The binder, a nanobody, covered a mostly helical surface of a helix-turn-helix domain-containing protein from Bifidobacterium. That surface ran along the target's C-terminal stretch and took in the edge of a helix near its N-terminus, mixing charged side chains with hydrophobic patches. All structures and binding outcomes described here were computed, and none was measured in the laboratory.

Target sequence: MDTLTYSMTLAQMISRAIEQSGKTKQQVAQASGIPWTTFCRRLDHPEKSFLTIPEVISICDALGLNFIGVLSEVEQSVDGKQFKSEALAEGGE

Starting nanobody: QVQLQESGGGLVQAGGSLRLSCAASGTTDSISRTGWYRQAPGKERELVAGISIIGDTDYADSVKSRFTISRDNAKNTVYLQMNSLKPEDTAVYYCAAYVGLGERKFYWGQGTQVTVSS

In silico complex, binder last:
């Protein structure tokens, strides 16, 4: 298992989710209750500074995203699973 | 339990446009990806386009630049804008939603026919 890949993928996904929300990183850090310098380390250096579960939940709440849905998306990215592959394997009725 | 309702299919001439809609209802909170698949007679079902909970998109090579997937979170609705339609786009289009962690299950709509005439 690639722990670094998981952390980097999660950080990338959060960065993209912030962009899609139209909010700034500063706004999301404030809304999630994460100190600005800590927030930046998590996103800029995910290979050394790992997001914690409470931090991810707080960020998801700030972005209006479901925590389980975000983790499911990370799982698909890290494991090489793709939407088309899962659909063929599962929905073949 | 997730229910999906497609709309927007029909008959269109080659070069035309259609917009498909997929409205999700039920326990939609854990949906991680929603998308469109299509199946033409005698062919396997194939992914056309998908969009993730955060807005990342993916497209089949055959539809890139012609089709655009988008999502309206407030309405739990995903759209497929289909431009420059070709006869080979003729198929039944299905909406699908993936609920991951815990369930790991796809939910499917009933399908909507898209027919592109020459």
């Amino acid at each position: 298992m690639d722990t670094l890949t998981y952390s980097m993928t999660l950080a990338q996904m959060i960065s993209r989710a912030i962009e899609q929300s139209g909010k700034t990183k500063q706004q999301v850090a404030q809304a999630s209750g994460i100190p600005w310098t800590t927030f930046c380390r998590r996103l800029d250096h995910p290979e050394k500074s790992f997001l914690t579960i409470p931090e991810v939940i707080s960020i998801c709440d700030a972005l209006g995203l479901n925590f389980i849905g975000v983790l499911s998306e990370v799982e698909q990215s890290v494991d090489g699973k793709q939407f088309k592959s899962e659909a063929l394997a599962e929905g073949g009725e | 339990q997730v229910q999906l309702q497609e709309s927007g299919g029909g008959l269109v001439q080659a070069g035309g446009s259609l917009r498909l809609s997929c409205a999700a209802s039920g326990t939609t909170d854990s949906i991680s990806r929603t998308g469109w698949y299509r199946q033409a007679p005698g062919k396997e079902r194939e992914l056309v386009a998908g969009i993730s909970i955060i807005g990342d998109t993916d497209y089949a090579d055959s539809v890139k630049s012609r089709f655009t997937i988008s999502r309206d979170n407030a309405k739990n609705t995903v759209y497929l804008q289909m431009n420059s339609l070709k006869p080979e786009d003729t198929a039944v289009y299905y909406c699908a939603a993936y609920v991951g962690l815990g369930e790991r299950k796809f939910y499917w709509g009933q399908g909507t026919q898209v027919t592109v005439s020459s």

Numbering runs sequentially along each chain and follows no antibody scheme. In the starting model, the binder's CDR1 lay against target S72, E73 and F83, while CDR2 reached target M13, R16 and A17. CDR3 ran from target I68 to A87, and framework residues helped enclose target F83. Each variant was made from the best design so far, called the parent, and compared with it.

The first variant combined T to G at position 34, L to M at position 101 and K to F at position 105, and its predicted affinity was lower. In the parent, binder L101 in CDR3 rested on target I68, L71 and S72, whereas binder T34 only grazed target F83 and binder K105 had no steady partner. The variant could not be placed reliably. A flexible methionine may have fitted the hydrophobic patch less well, but any of the mutations could have been responsible.

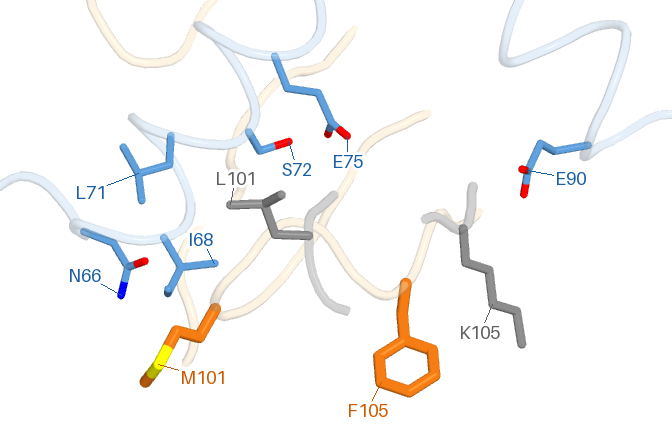
L to M at position 101 and K to F at position 105, overlaid on the parent's pose near target I68, L71, S72 and E90, with old side chains gray, new ones orange and target residues blue. These views use one predicted model apiece and draw its polar contacts as dashes; a bond that most other predictions lack is treated as absent in the text.

G to S at position 102 left predicted affinity about the same. Neither residue made a lasting contact from this spot in CDR3, so the added hydroxyl apparently had nothing to act on. The starting design remained the parent.

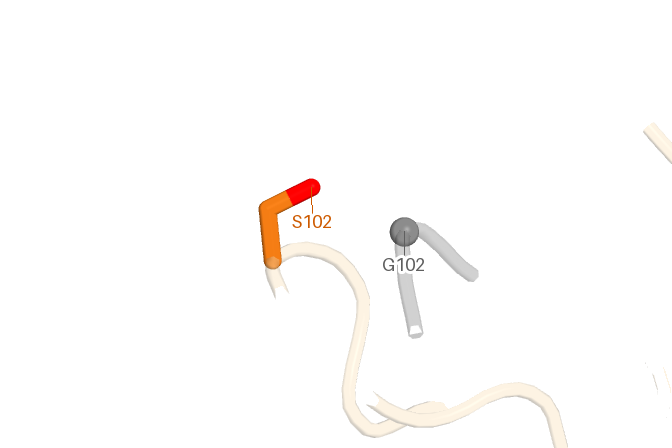
G to S at position 102, with no target residue close enough to draw.

Pairing G to R at position 55 with R to K at position 104 also made little difference to predicted affinity. Binder G55 had brushed target Q20, and binder R104 had formed a salt bridge with target E75. Lysine kept the positive charge, but the variant's pose was too uncertain to show whether the bridge survived. It was not kept.

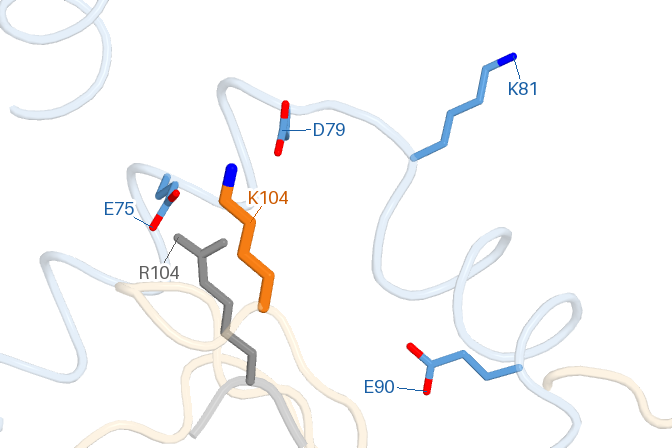
R to K at position 104, near target E75, D79 and K81.

With S to H at position 32, I to F at position 54 and R to M at position 104, predicted affinity fell. Binder S32 had hydrogen-bonded to target S72, and binder I54 had lain against target M13 and A17. The variant put rings at both sites and removed the charge facing target E75. No dependable pose emerged, so crowding could not be told apart from loss of the salt bridge.

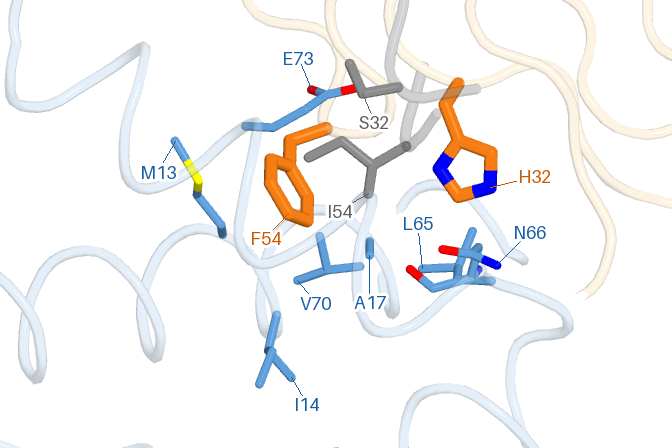
I to F at position 54 and S to H at position 32, near target M13, A17, N66 and E73.

S to G at position 32 together with I to S at position 54 gave lower predicted affinity. These smaller residues removed the hydroxyl that had bonded to target S72 and the hydrocarbon that had covered target M13 and A17. Either loss could have mattered, though the model gave no clear placement to inspect.

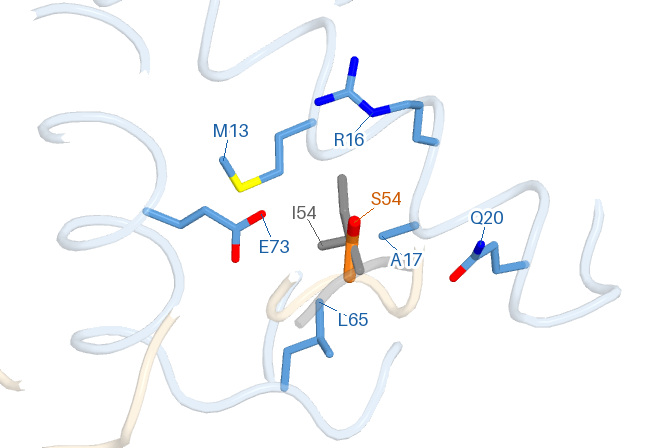
I to S at position 54, near target M13, R16 and A17.

Predicted affinity was essentially unchanged by G to A at position 55. Like glycine, alanine only skimmed target Q20, suggesting that this edge of CDR2 had room for a methyl group but no use for it. The parent stayed as it was.

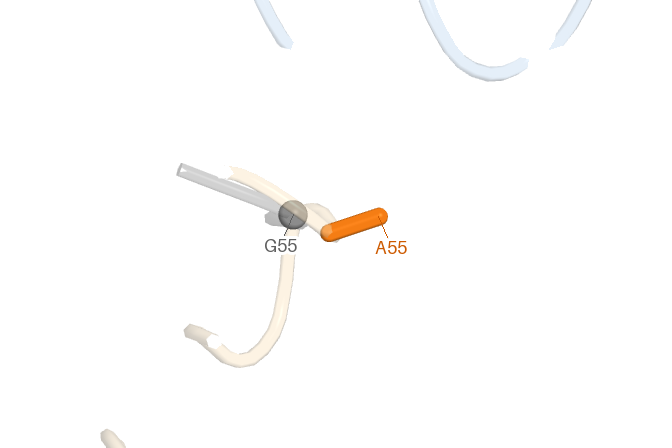
G to A at position 55, with no target residue near enough to show.

S to L at position 52 raised predicted affinity. Serine at this CDR2 position had touched only target E73, while leucine reached both E73 and F83. Its larger, nonpolar side chain plausibly filled space beside the aromatic ring. Nearby, the backbone of binder I53 gained a hydrogen bond to target E73, and binder R33 gained one to the backbone of target K81, although binder R104 lost its salt bridge. This variant became the parent.

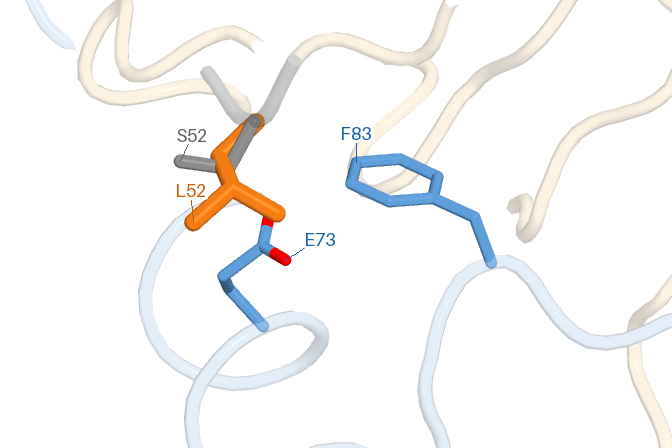
S to L at position 52, beside target E73 and F83.

After I to V at position 53, predicted affinity was much lower. The binder's isoleucine had nestled against target G69, V70 and E73, and with valine the complex could not be modelled with confidence. Losing a single carbon may have loosened the fit in this parent, but the contacts did not explain so large a drop.

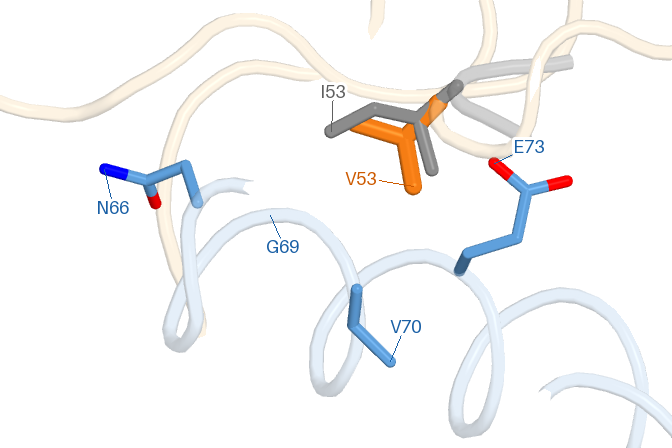
I to V at position 53, near target G69, V70 and E73.

G to F at position 102 produced no real change in predicted affinity. The glycine backbone had hydrogen-bonded to target E75 in this parent, and phenylalanine leaned on that residue instead. Binder R104 recovered its salt bridge, while binder W108 lost contact with target A87. The gains and losses seemed to cancel, and the mutation was left behind.

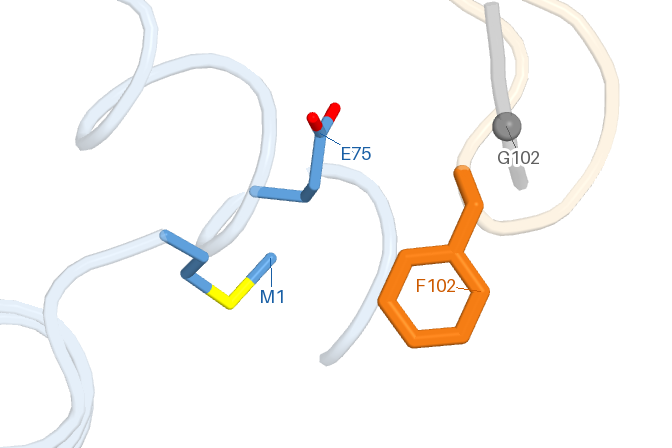
G to F at position 102, near target M1 and E75.

Predicted affinity dropped sharply with L to V at position 101. Leucine had reached into the patch formed by target I68, L71 and S72, and the variant had no trustworthy pose. Valine is also hydrophobic, but it is shorter and branches closer to the backbone, so this patch probably required leucine's reach and shape.

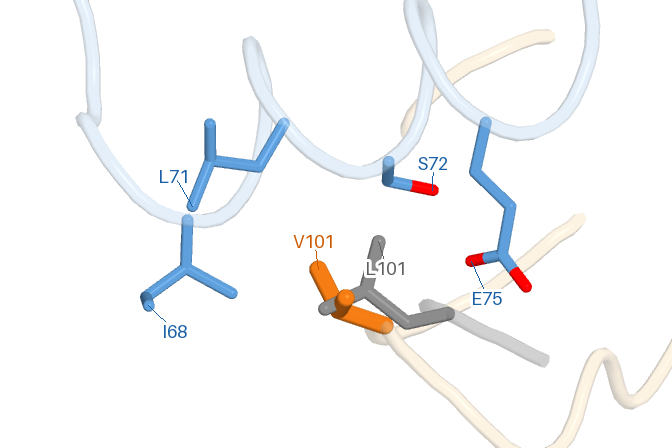
L to V at position 101, facing target I68, L71 and S72.

The variant carrying G to N at position 50 had lower predicted affinity. Asparagine pressed against target F83, which the CDR2 glycine had hardly reached. However, binder Y37 and R33 lost their hydrogen bonds to the backbone of target F83 and K81, respectively. The polar side chain may have nudged this stretch out of position, costing more than the added contact was worth.

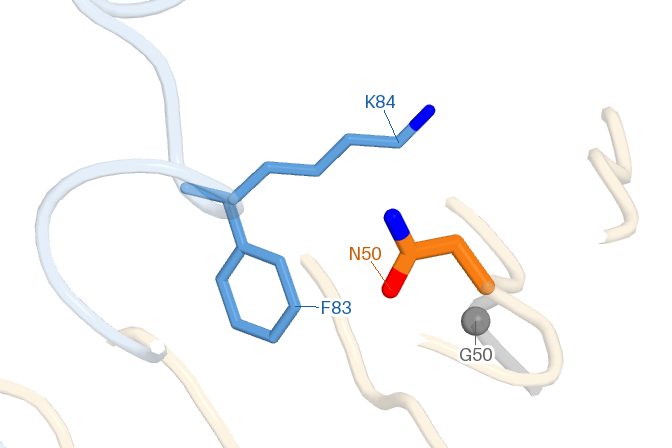
G to N at position 50, beside target F83 and K84.

Predicted affinity was higher for the combination of I to V at position 53, G to S at position 102 and R to Y at position 104. Binder R104 had lacked a steady partner in this parent, whereas tyrosine lay across target E75, Q76, D79 and K81 and hydrogen-bonded to D79. A ring can cover the hydrocarbon portions of such side chains while its hydroxyl meets a carboxylate. Binder V53 lost contact with target V70 but kept the backbone bond to target E73, and binder S102 lost glycine's bond to target E75.

Tyrosine was the likeliest source of the gain, though it was never tested alone. Valine, so costly by itself, was tolerated in this company, a reminder that a mutation's effect can depend on the rest of the sequence. All three mutations were carried forward.

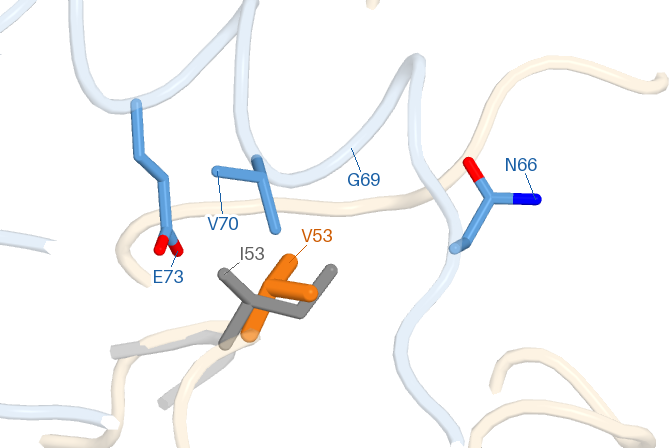
I to V at position 53, near target N66, G69, V70 and E73.

D to E at position 56 with Y to F at position 98 gave much higher predicted affinity. Binder E56 kept aspartate's salt bridge with target R16 and its contact with target Q20, and neighbouring binder I54 now touched R16 too. In CDR3, binder F98 retained tyrosine's contacts with target Q76 and K81 and added target E86. A longer acid may have reached the arginine more comfortably, and dropping the hydroxyl may have let the ring settle, but this variant could not separate the two effects. It became the parent.

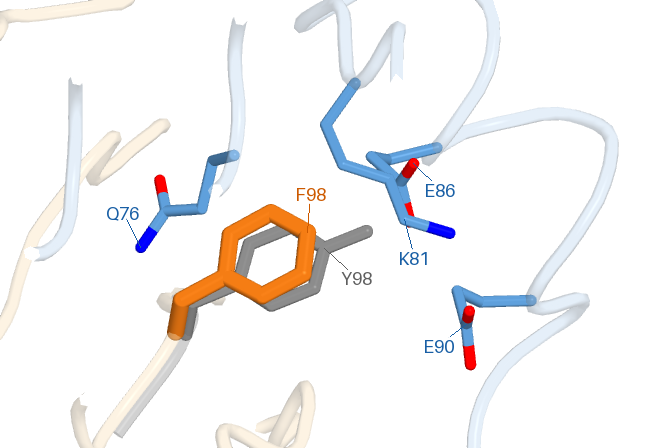
Y to F at position 98, among target Q76, K81, E86 and E90.

Combining L to Q at position 52 with G to V at position 55 lowered predicted affinity greatly, and the binder's placement became uncertain. Glutamine put a polar amide where leucine had met target E73 and F83, while valine added branched bulk near target Q20. The earlier benefit of leucine made its loss a reasonable suspect, although valine could also have strained the loop.

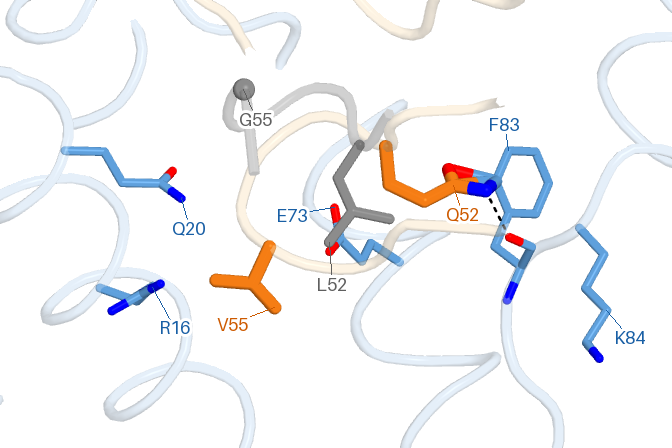
L to Q at position 52 and G to V at position 55, near target R16, Q20, E73 and F83.

For G to L at position 35 plus F to W at position 106, predicted affinity was far below the parent's. Binder G35 had sat just within reach of target F83, and binder F106 had rested on target E86 and E90. Both replacements were larger, so crowding was a possible cause, but there was no reliable structure in which to locate it.

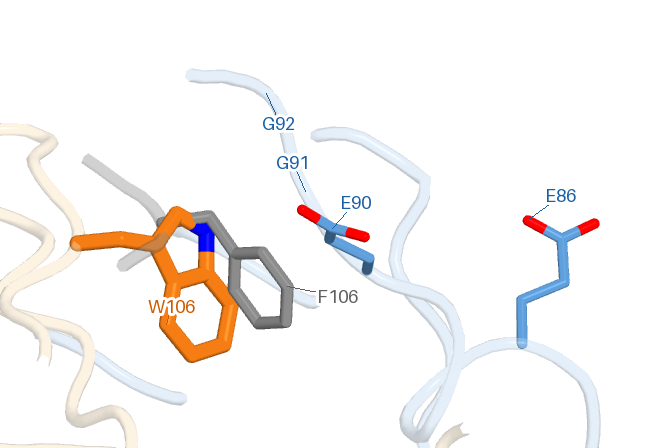
F to W at position 106, near target E86, E90, G91 and G92.

R to Y at position 33 brought a steep fall in predicted affinity. This CDR1 arginine had hydrogen-bonded to target E73, Q76 and S77 and lain along target K81 and F83. The variant yielded no convincing pose. A rigid, neutral ring probably could not reproduce the bonding of a long, flexible side chain with several hydrogen-bond donors.

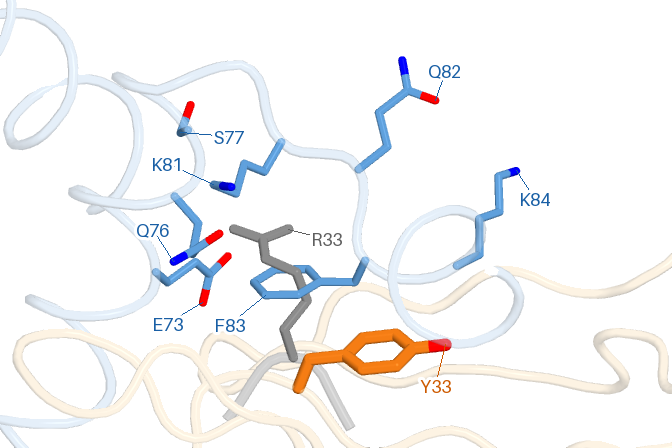
R to Y at position 33, among target E73, Q76, S77, K81 and F83.

Predicted affinity was also far lower with D to K at position 58. The binder's aspartate had touched target F83, and the variant's binding position was unresolved. Reversing the charge might have been unfavourable near target K84, but no salt bridge had been seen there, so the contacts left the result largely unexplained.

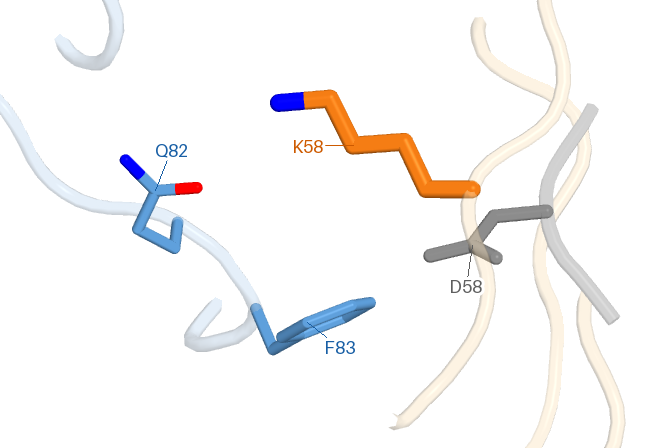
D to K at position 58, near target Q82 and F83.

Together, R to Q at position 33, T to V at position 34 and L to T at position 101 reduced predicted affinity markedly. Binder Q33 still hydrogen-bonded to target E73 and Q76 but no longer reached S77 or K81. Binder T101 only brushed target N66 and I68, giving up leucine's hold on the hydrophobic patch, and binder V34 remained as marginal as threonine. The whole pose shifted. This fitted the earlier results at positions 33 and 101, without showing which change cost more.

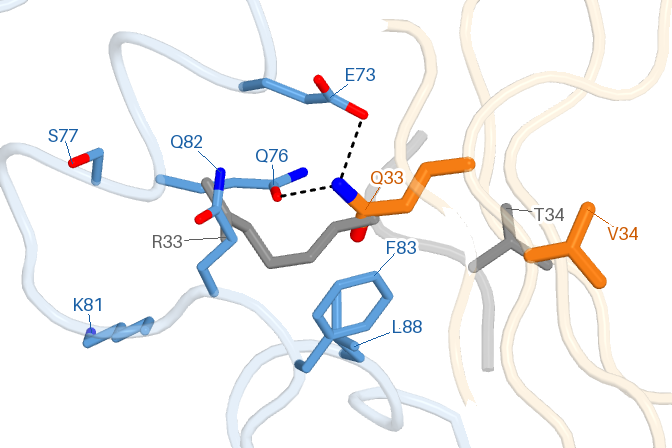
R to Q at position 33 and T to V at position 34, near target E73, Q76, S77 and F83.

E to D at position 56 made predicted affinity much lower. This undid the earlier mutation while leaving binder F98 in place, showing that glutamate mattered in this background and that F98 alone did not deliver the gain. Glutamate had paired with target R16 and touched target Q20, and the variant had no secure pose. Side-chain length was the likely factor, although aspartate had formed the same bridge in earlier designs, so the contacts did not account for the size of the loss.

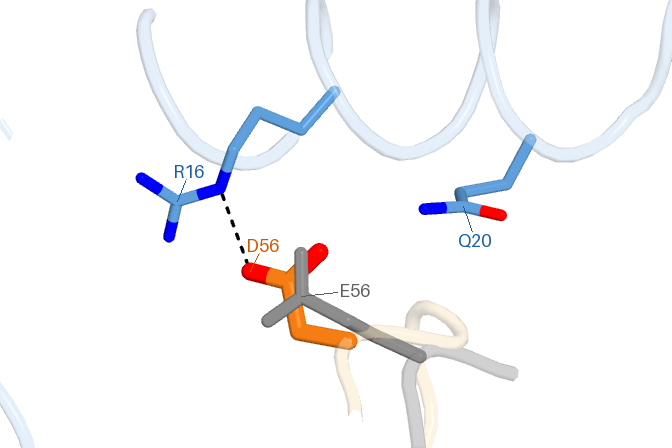
E to D at position 56, facing target R16 and Q20.

The best design overall was therefore the last parent, which differed from the start by carrying L52, V53, E56, F98, S102 and Y104. Its predicted affinity was much higher than the starting nanobody's, and its interface was modelled with confidence.

Final nanobody: QVQLQESGGGLVQAGGSLRLSCAASGTTDSISRTGWYRQAPGKERELVAGILVIGETDYADSVKSRFTISRDNAKNTVYLQMNSLKPEDTAVYYCAAFVGLSEYKFYWGQGTQVTVSS

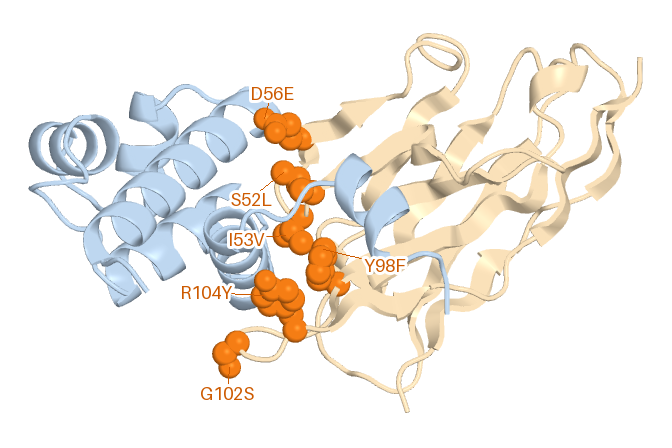
The whole final complex, with the target pale blue, the binder pale orange and side chains that differ from the start as orange spheres.

The predictions favoured a binder that anchored on this target's hydrophobic spots and hydrogen-bonded to the polar residues between them. They called for leucine at binder position 101 against target I68, L71 and S72, and leucine at position 52 beside target E73 and F83. Arginine at binder position 33 suited target E73, Q76 and S77, and glutamate at position 56 suited target R16. With less direct evidence, they supported isoleucine at binder position 54 against target M13 and A17, tyrosine at position 104 reaching target D79, and phenylalanine at positions 98 and 106 near target E86.

They disfavoured shortening binder residues 56 or 101, replacing binder R33, putting asparagine at position 50 beside target F83, and reversing the charge at position 58. Valine at binder position 53 was acceptable only alongside other mutations, and the single changes tried at positions 55 and 102 offered no predicted gain.